The target is a phage integrase SAM-like domain-containing protein from Bacteroidales.

Target sequence: MNATANVLCYRSKTLSNGEHPIMLRVCKGGKKKYISLGISVNPKFWDFEKNKPKRNCPNREQLIKVINEQEQKYAEQILEFSVEKREYTPTTLIEAIVPVQKARTVGELFNEYIAQLKDEGRLGYALSVQQVYNSLLKYKGHLDIYFSEIDVNWLKAYESWLRCCKLEDNTIGIRFRTLRAVYNLALTEGLVKTGLYPFKKYKVSKLHKETAKRAITKE

Starting binder sequence: SRHRRLRDSNGDIYDADLDEDIDALKASLRRMADEGGDPVLEIRSLRRSGRNLTFSAVINNQIRRFRAI

Predicted structure:
Amino acid sequence: MNATANVLCYRSKTLSNGEHPIMLRVCKGGKKKYISLGISVNPKFWDFEKNKPKRNCPNREQLIKVINEQEQKYAEQILEFSVEKREYTPTTLIEAIVPVQKARTVGELFNEYIAQLKDEGRLGYALSVQQVYNSLLKYKGHLDIYFSEIDVNWLKAYESWLRCCKLEDNTIGIRFRTLRAVYNLALTEGLVKTGLYPFKKYKVSKLHKETAKRAITKE
Amino acid sequence: SRHRRLRDSNGDIYDADLDEDIDALKASLRRMADEGGDPVLEIRSLRRSGRNLTFSAVINNQIRRFRAI
Repeated sequence: MNATANVLCYRSKTLSNGEHPIMLRVCKGGKKKYISLGISVNPKFWDFEKNKPKRNCPNREQLIKVINEQEQKYAEQILEFSVEKREYTPTTLIEAIVPVQKARTVGELFNEYIAQLKDEGRLGYALSVQQVYNSLLKYKGHLDIYFSEIDVNWLKAYESWLRCCKLEDNTIGIRFRTLRAVYNLALTEGLVKTGLYPFKKYKVSKLHKETAKRAITKE
Repeated sequence: SRHRRLRDSNGDIYDADLDEDIDALKASLRRMADEGGDPVLEIRSLRRSGRNLTFSAVINNQIRRFRAI
């Protein structure tokens, strides 16, 4: 039995601006799955009987275009699976269109990155990243945490702990520049949202007062 | 609904059918959030005191707090 995919205005969730999210619902064999299209609409502009924007809806044509494009994308994938006689669920259909982002912890990303650096032959840098991993592990006892938990206060607490360990400013600076590099990788891989980026407010450069240029020698 | 309304830390409001059994309540909260486009990986700190209900949920690698209103 083939799936159906329909766009709807989800009335049971009301955003802070009074609008409802526009969702795509996939149904197959009594199972259903919802996915947000990342857009919303004021209910006064939505025709709930026809399940589409009313004539007076602001940006109506743009909204209809997005809706049609999304429904067509799912319809094409459903047809492709049917032609291939491939079994699928609502979840695997969505995954074929919108790649699932795997949640990874701080510890997992560090270990994956270290392995990648070793495979690339960048052994010196791999050692530097390993040292930060070991330092963080000693500080927290475990790294089964998400990057979204590393905020400005978290970084300040880690800095204080490093100073209690009597590390020199240069060493602390290296640790934080390396941590920032791993955090930036997490951003690139979608493990944390840009809006949570703590290094905009937490200035790693404050550790460069004496010898910043000596530490940044080209090759 | 004549059920309950929940507000999350983003100010979003959800209509939910809340159950008195803890496991059924957790299942209902996961379903509510999923249907609202916020698939829940984990529910934490669920506290119920009379008509008051609060919890935190891990959604898209972020922590979001919920309370009944």

Every structure and outcome here was computed, so the rankings reflect predicted interfaces rather than measured affinities.

The first mutant swapped binder Tyr14 to Val, replacing a strand residue that lay against target Lys13. Computed binding went down sharply from the starting design, and the binder could no longer be placed reliably. Valine suits strands well, but it was probably too short to cover the lysine's long hydrocarbon stem as the ring had.

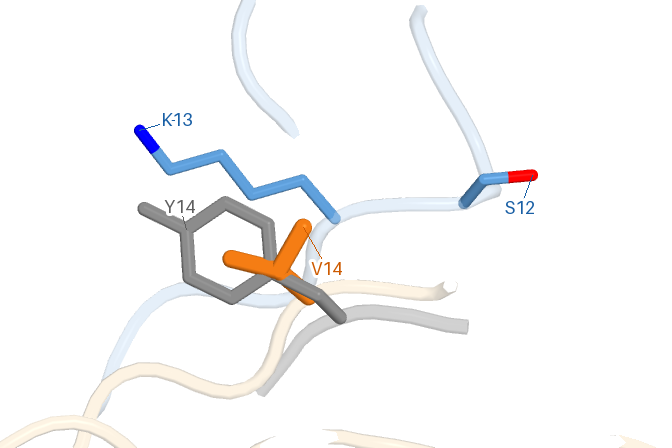
Binder Tyr14 to Val, overlaid on the earlier pose near target Ser12 and Lys13, with the old side chain gray, the new one orange and target residues blue. The close-ups each come from a single predicted structure, whose polar contacts are dashed; the description keeps to bonds found in a majority of the models.

The next mutant combined binder Gly11 to Asn, Asp15 to Tyr, Gly36 to Trp and Gly37 to Tyr. Asp15 had paired backbones with target Ser12, and Gly36, in the first helix, had hydrogen-bonded through its backbone to target Lys13. The other glycines only grazed the target. This design ranked far lower and had no dependable pose. Large rings in place of glycines may have crowded the interface, though no swap was isolated.

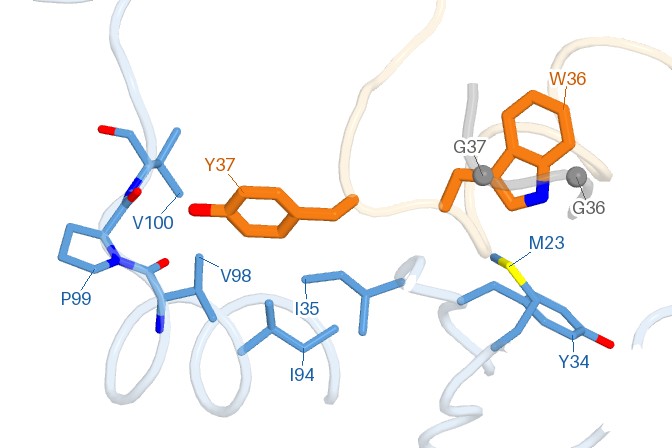
Binder Gly36 to Trp and Gly37 to Tyr, overlaid on the earlier pose near target Met23, Tyr34 and Ile35.

Binder Gly36 to Tyr and Gly37 to Val were then tried with Asn61 to His and Gln62 to Tyr. In a separate patch from the glycines, the loop residue Asn61 had touched target Tyr146 and hydrogen-bonded through its backbone to Ser148, which binder Gln62 brushed. Computed binding fell steeply, leaving the placement uncertain. Both patches had gained bulk, and either could have been responsible.

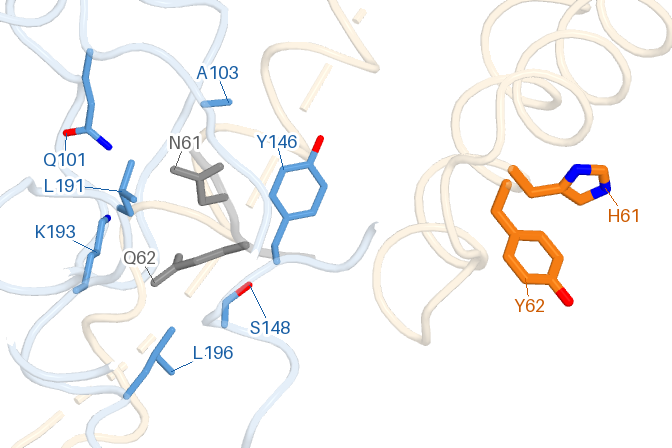
Binder Asn61 to His and Gln62 to Tyr, overlaid on the earlier pose near target Tyr146, Ser148 and Leu191.

A single swap, binder Ile13 to Gln, altered a strand residue whose backbone paired with target Thr14. The mutant ranked lower. The pairing survived, but binder Glu35 lost its contact with target Tyr10, and binder Gly36 its bond to target Lys13. Isoleucine may therefore have helped indirectly, by holding the binder's strand and helix in position.

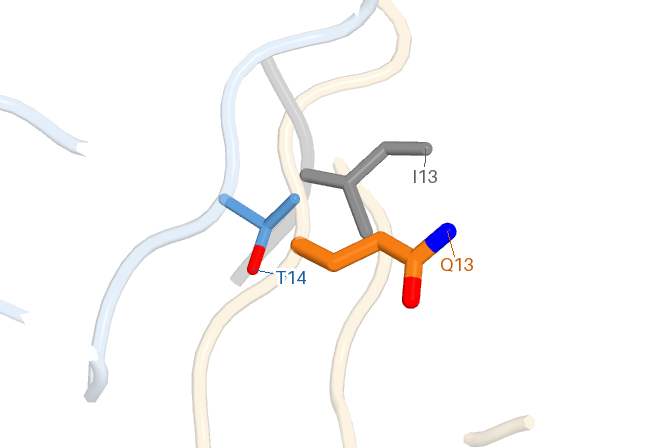
Binder Ile13 to Gln beside target Thr14.

Another mutant carried binder Ile13 to Leu, Asp15 to Ser, Glu35 to Asp and Gln62 to Met. The first two positions belonged to the paired strand and Gln62 made only light contact, while Glu35 had hydrogen-bonded to target Tyr10 and rested against Tyr10 and Tyr34. Computed binding dropped a long way, and no trustworthy pose emerged. Similar-looking replacements can still change reach and backbone preference, and here their effects could not be separated.

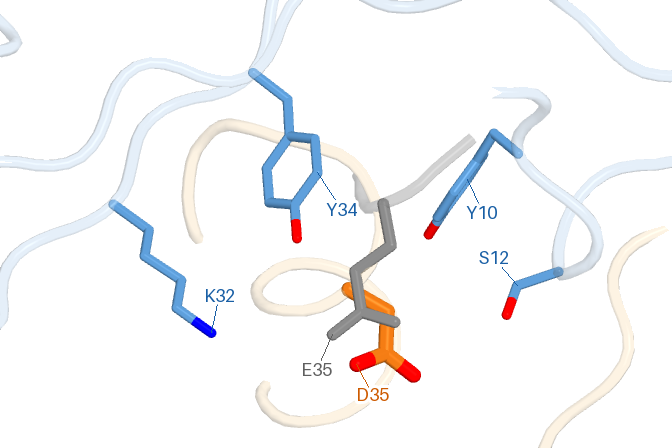
Binder Glu35 to Asp near target Tyr10 and Tyr34.

Next came binder Asn10 to Asp, Ser28 to Ala, Glu35 to Ser and Gly36 to Asn. Asn10 had skimmed target Ser16, Ser28 had no lasting contact, and Glu35 and Gly36 had engaged target Tyr10, Tyr34 and Lys13. The result ranked below the starting design. Binder Asp10 formed a salt bridge with target Lys193, binder Asn36 bonded to target Lys33 and Tyr34, and contacts grew around target Ser148 and Glu149. However, binder Ser35 made no steady contact, and binder Asp38 lost its salt bridge to target Lys13. The gains apparently did not repay those losses.

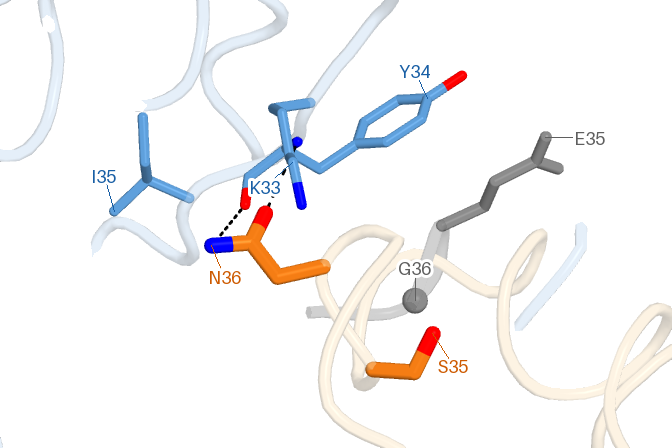
Binder Glu35 to Ser and Gly36 to Asn near target Lys33, Tyr34 and Ile35, with the old binder overlaid on the new pose.

Binder Gly36 to Ala was tested alone, adding a methyl group where the backbone had bonded to target Lys13. Computed binding went up markedly, and this mutant became the running best. Ala36 nestled against target Tyr10 and Lys13. Farther away, binder Arg44 gained a salt bridge to target Glu149, and binder Asn61 and Gln62 reached target Leu191 and Val192, respectively. The methyl probably filled a small gap, and alanine also tends to stabilize a helix better than glycine does.

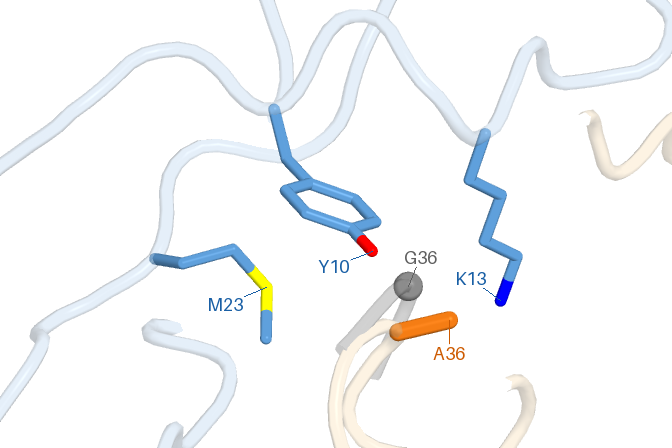
Binder Gly36 to Ala among target Tyr10, Lys13 and Met23.

Onto that design went binder Leu29 to Ile, Ala33 to Leu, Glu35 to Arg and Pro39 to Trp. Of the old residues, only Glu35 had made steady contact, against target Tyr34. The mutant ranked higher, and all four swaps were carried forward as the running best. Binder Trp39 spread from its loop across target Lys33, Thr91 and Ile94 and hydrogen-bonded to the backbone of Tyr34. Binder Arg35 still leaned on that tyrosine, while Ile29 and Leu33 stayed clear of the target. Elsewhere, binder Tyr14 gained a hydrogen bond to target Lys13, which binder Ala36 no longer touched. Tryptophan's broad surface and ring NH offer a plausible explanation for the gain, but that swap was not tested alone.

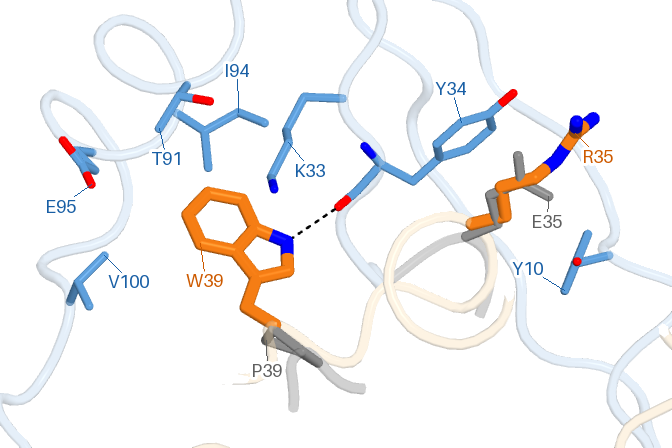
Binder Pro39 to Trp and Glu35 to Arg near target Lys33, Tyr34, Thr91 and Ile94.

Binder Gly11 to Thr put a side chain on a strand position that just brushed target Ser16. Computed binding went down relative to the running best. Thr11 made the same faint contact, and binder Asp15 and Gln62 even gained some, so the contacts did not explain the decline.

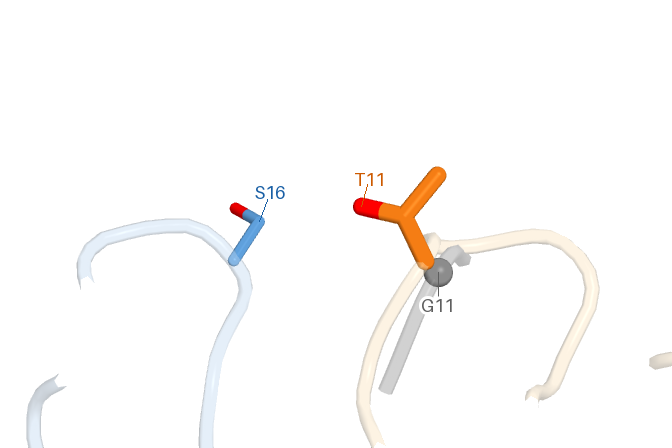
Binder Gly11 to Thr beside target Ser16.

The following mutant changed a continuous stretch of the binder: Asn61 to Leu, Gln62 to Thr, Ile63 to Val and Arg64 to Glu. By now Asn61 hydrogen-bonded to the backbones of target Lys102 and Arg104 and touched Ala103 and Leu191. Binder Gln62 lay against target Ser148, Lys193 and Leu196, binder Ile63 engaged target Ser148 and Glu149, and binder Arg64 sat near the like charge of target Lys13. The design ranked much lower, with no credible pose. Any relief of charge repulsion was perhaps outweighed by losing the asparagine's bonds and shortening its neighbors.

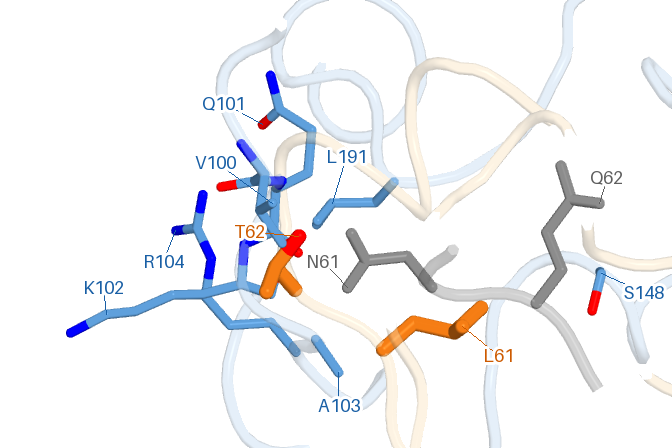
Binder Asn61 to Leu and Gln62 to Thr, overlaid on the earlier pose near target Lys102, Arg104 and Ser148.

Binder Asn61 to Asp kept the shape of the residue that bonded to target Lys102 and Arg104, but made it an acid. Computed binding plunged. Asp61 held no steady contact, and binder Gln62 came away from target Ser148. An acid might seem suited to those basic residues, but the bonds had been to their backbones. Asparagine can donate hydrogen bonds to backbone carbonyls, whereas aspartate's side chain cannot, which likely mattered here.

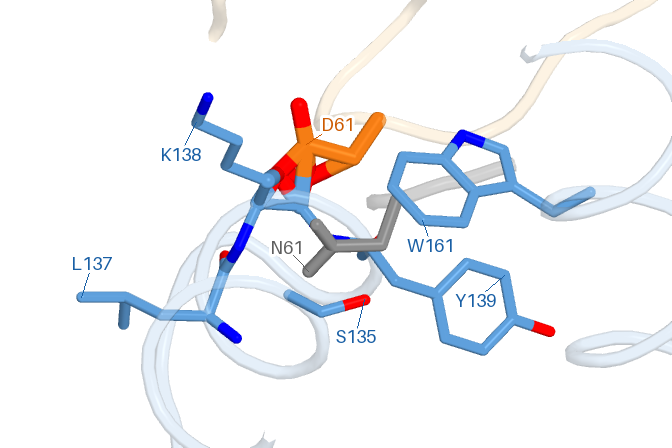
Binder Asn61 to Asp, with the old binder overlaid on the new pose and target Leu137, Lys138 and Tyr139 drawn.

Binder Asp12 to Phe, Ile13 to His, Ala36 to Asn and Asn61 to Leu were made together. Asp12 had touched target Lys13 and Leu15 and bonded to the backbone of Ser16. The others had met target Thr14, Tyr10 and the loop around Ala103, respectively. This mutant ranked far below the running best, and its position on the target was unresolved. Phenylalanine and leucine lack side-chain hydrogen bonding, one possible cause among several.

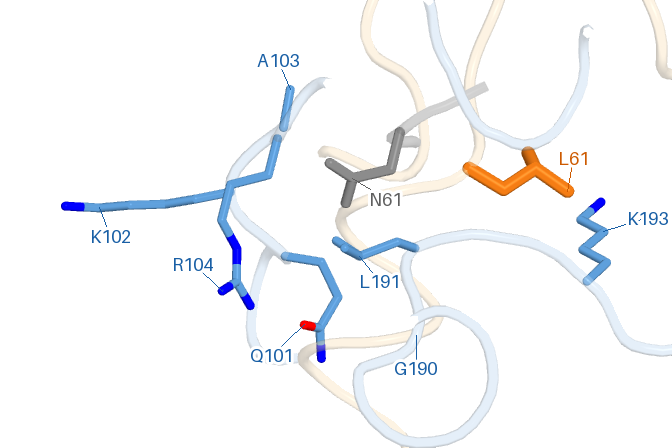
Binder Asn61 to Leu, overlaid on the earlier pose near target Lys102, Ala103 and Arg104.

The next set was binder Gly37 to Phe, Trp39 to Phe, Ile63 to Gly and Arg65 to Ile. Trp39 had covered target Lys33, Thr91 and Ile94, and Ile63 had met target Ser148 and Glu149, while Gly37 and Arg65 made only glancing contacts. Computed binding went down heavily. Both phenylalanines merely grazed the target, and Ile65 made no lasting contact. Binder Gly63 kept the backbone bond to target Ser148 but no longer touched Glu149, and binder Asp12 and Tyr14 loosened their hold on target Lys13. An aromatic ring at binder position 39 was apparently not enough in this setting.

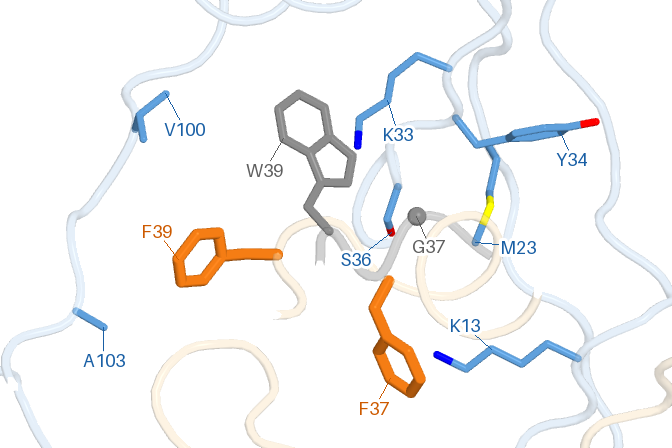
Binder Trp39 to Phe and Gly37 to Phe near target Lys13, Lys33, Tyr34 and Ala103.

Another mutant joined binder Asn10 to Phe, Ile13 to Leu, Ala36 to Gly and Trp39 to Tyr. The old residues had, in order, skimmed target Ser16, paired with Thr14, touched Tyr10 and covered the patch around Ile94. Its rank was far lower, and no pose was convincing. Removing the helpful methyl at binder position 36 probably contributed, as may the smaller ring at 39.

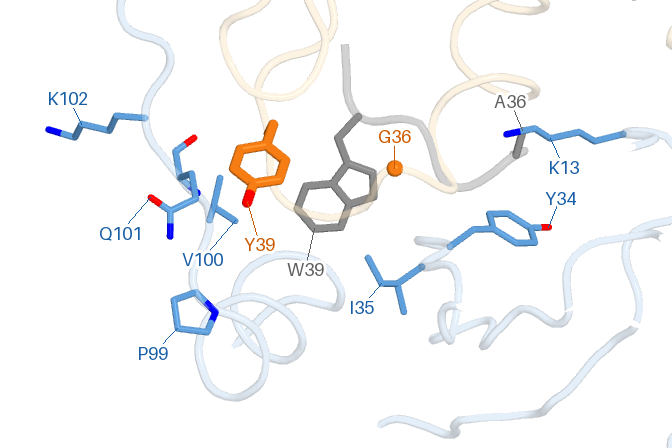
Binder Trp39 to Tyr and Ala36 to Gly, overlaid on the earlier pose near target Lys13, Tyr34 and Ile35.

Binder Asn10 to Leu, Asp12 to Glu, Ala36 to Val and Asn61 to Arg followed. Asn10 and Asp12 had lain by target Ser16, Ala36 against target Tyr10, and Asn61 along the backbones of target Lys102 and Arg104. Computed binding again fell far, without a reliable placement. The last three swaps each enlarged a residue already in contact, so crowding was a possible cause.

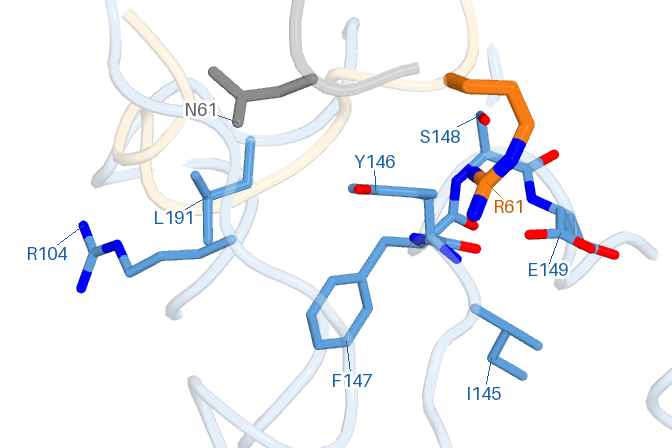
Binder Asn61 to Arg, overlaid on the earlier pose near target Arg104, Tyr146 and Leu191.

Binder Arg35 to Lys exchanged one long, basic residue for another against target Tyr34. The ranking was essentially unchanged, and the running best kept its arginine. Lys35 touched both target Tyr34 and Tyr10. Since glutamate had also reached Tyr34, a long side chain may matter more for this contact than a particular charge.

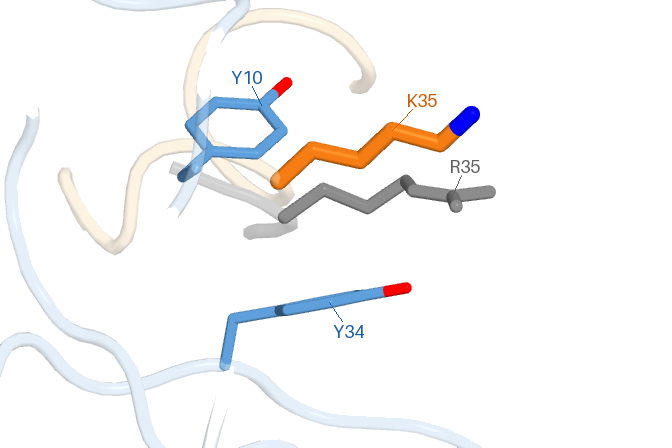
Binder Arg35 to Lys beside target Tyr10 and Tyr34.

A further mutant combined binder Asp12 to Arg, Tyr14 to Phe, Asp15 to Glu and Ala36 to Gly. Asp12 and Tyr14 had both contacted target Lys13, Asp15 had paired with target Ser12, and Ala36 had touched target Tyr10. It ranked much lower and could not be placed with confidence. A positive charge beside the target's lysine, the missing tyrosine hydroxyl and the lost methyl could each have contributed.

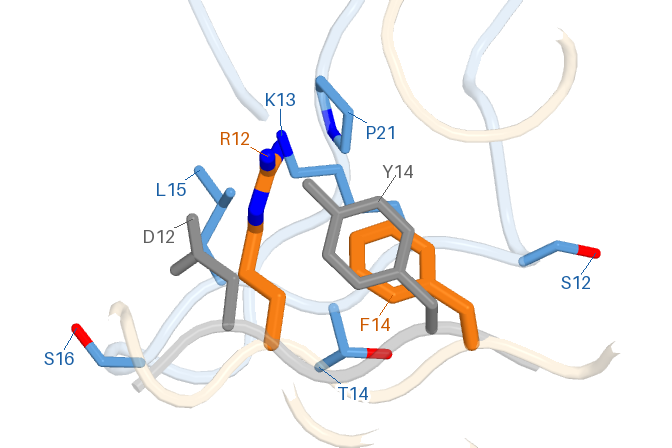
Binder Asp12 to Arg and Tyr14 to Phe, overlaid on the earlier pose near target Lys13, Leu15 and Ser16.

Binder Tyr14 to Thr replaced the residue that lay along target Lys13 and hydrogen-bonded to it. Computed binding went down steeply, and the pose became unreliable. Threonine retained a hydroxyl but, like valine earlier, probably lacked the ring's reach and flat surface.

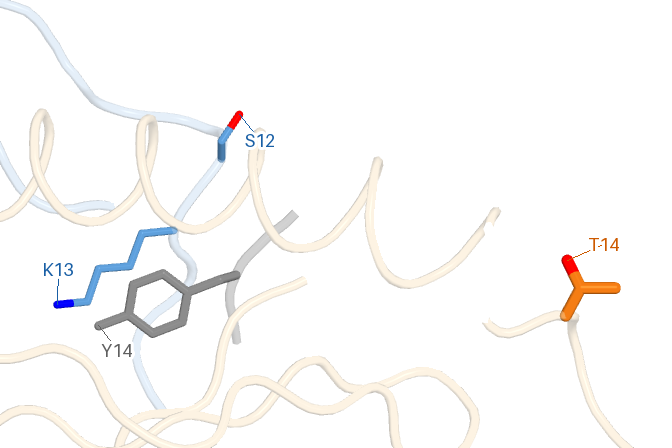
Binder Tyr14 to Thr, overlaid on the earlier pose near target Ser12 and Lys13.

The best design overall carried Leu29 to Ile, Ala33 to Leu, Glu35 to Arg, Gly36 to Ala and Pro39 to Trp. It ranked far higher than the starting binder, and its interface was predicted with confidence.

Final binder sequence: SRHRRLRDSNGDIYDADLDEDIDALKASIRRMLDRAGDWVLEIRSLRRSGRNLTFSAVINNQIRRFRAI

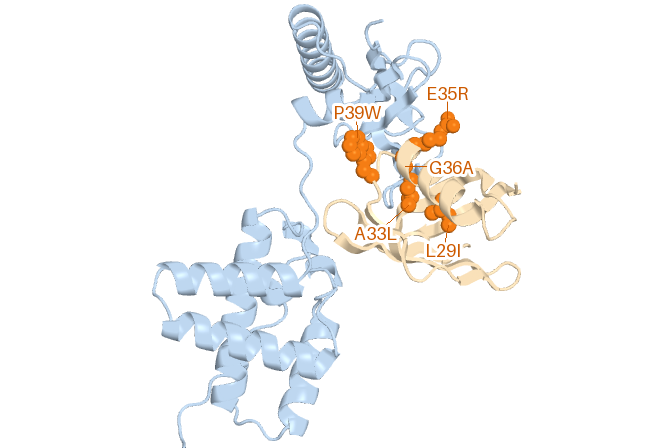
The whole final complex, with the target pale blue, the binder pale orange and the side chains that differ from the start as orange spheres.

For this target, the predictions favor a binder strand at positions 12 to 15 that pairs with the backbones of target Ser12 and Thr14. Within it they favor isoleucine over glutamine at 13 and tyrosine at 14 to cover target Lys13, with glycine kept just before it at 11. Acids at binder positions 34 and 38 complement target Lys33 and Lys13, although neither was varied.

In the binder's helix, the clearest preference is alanine at 36, against target Tyr10, with either arginine or lysine at 35, against target Tyr34. Tryptophan at binder position 39 appears to suit the patch formed by target Lys33, Thr91 and Ile94. On the other side of the interface, the predictions favor asparagine at 61 to bond with the target backbone at Lys102 and Arg104, while binder Gln62 and Ile63 make contacts around target Ser148.

They disfavor short, branched residues at binder position 14 and aspartate at 61. Residues larger than alanine at 36, bulk at 37 and smaller rings at 39 also look best avoided, though that evidence comes only from mutants with several swaps.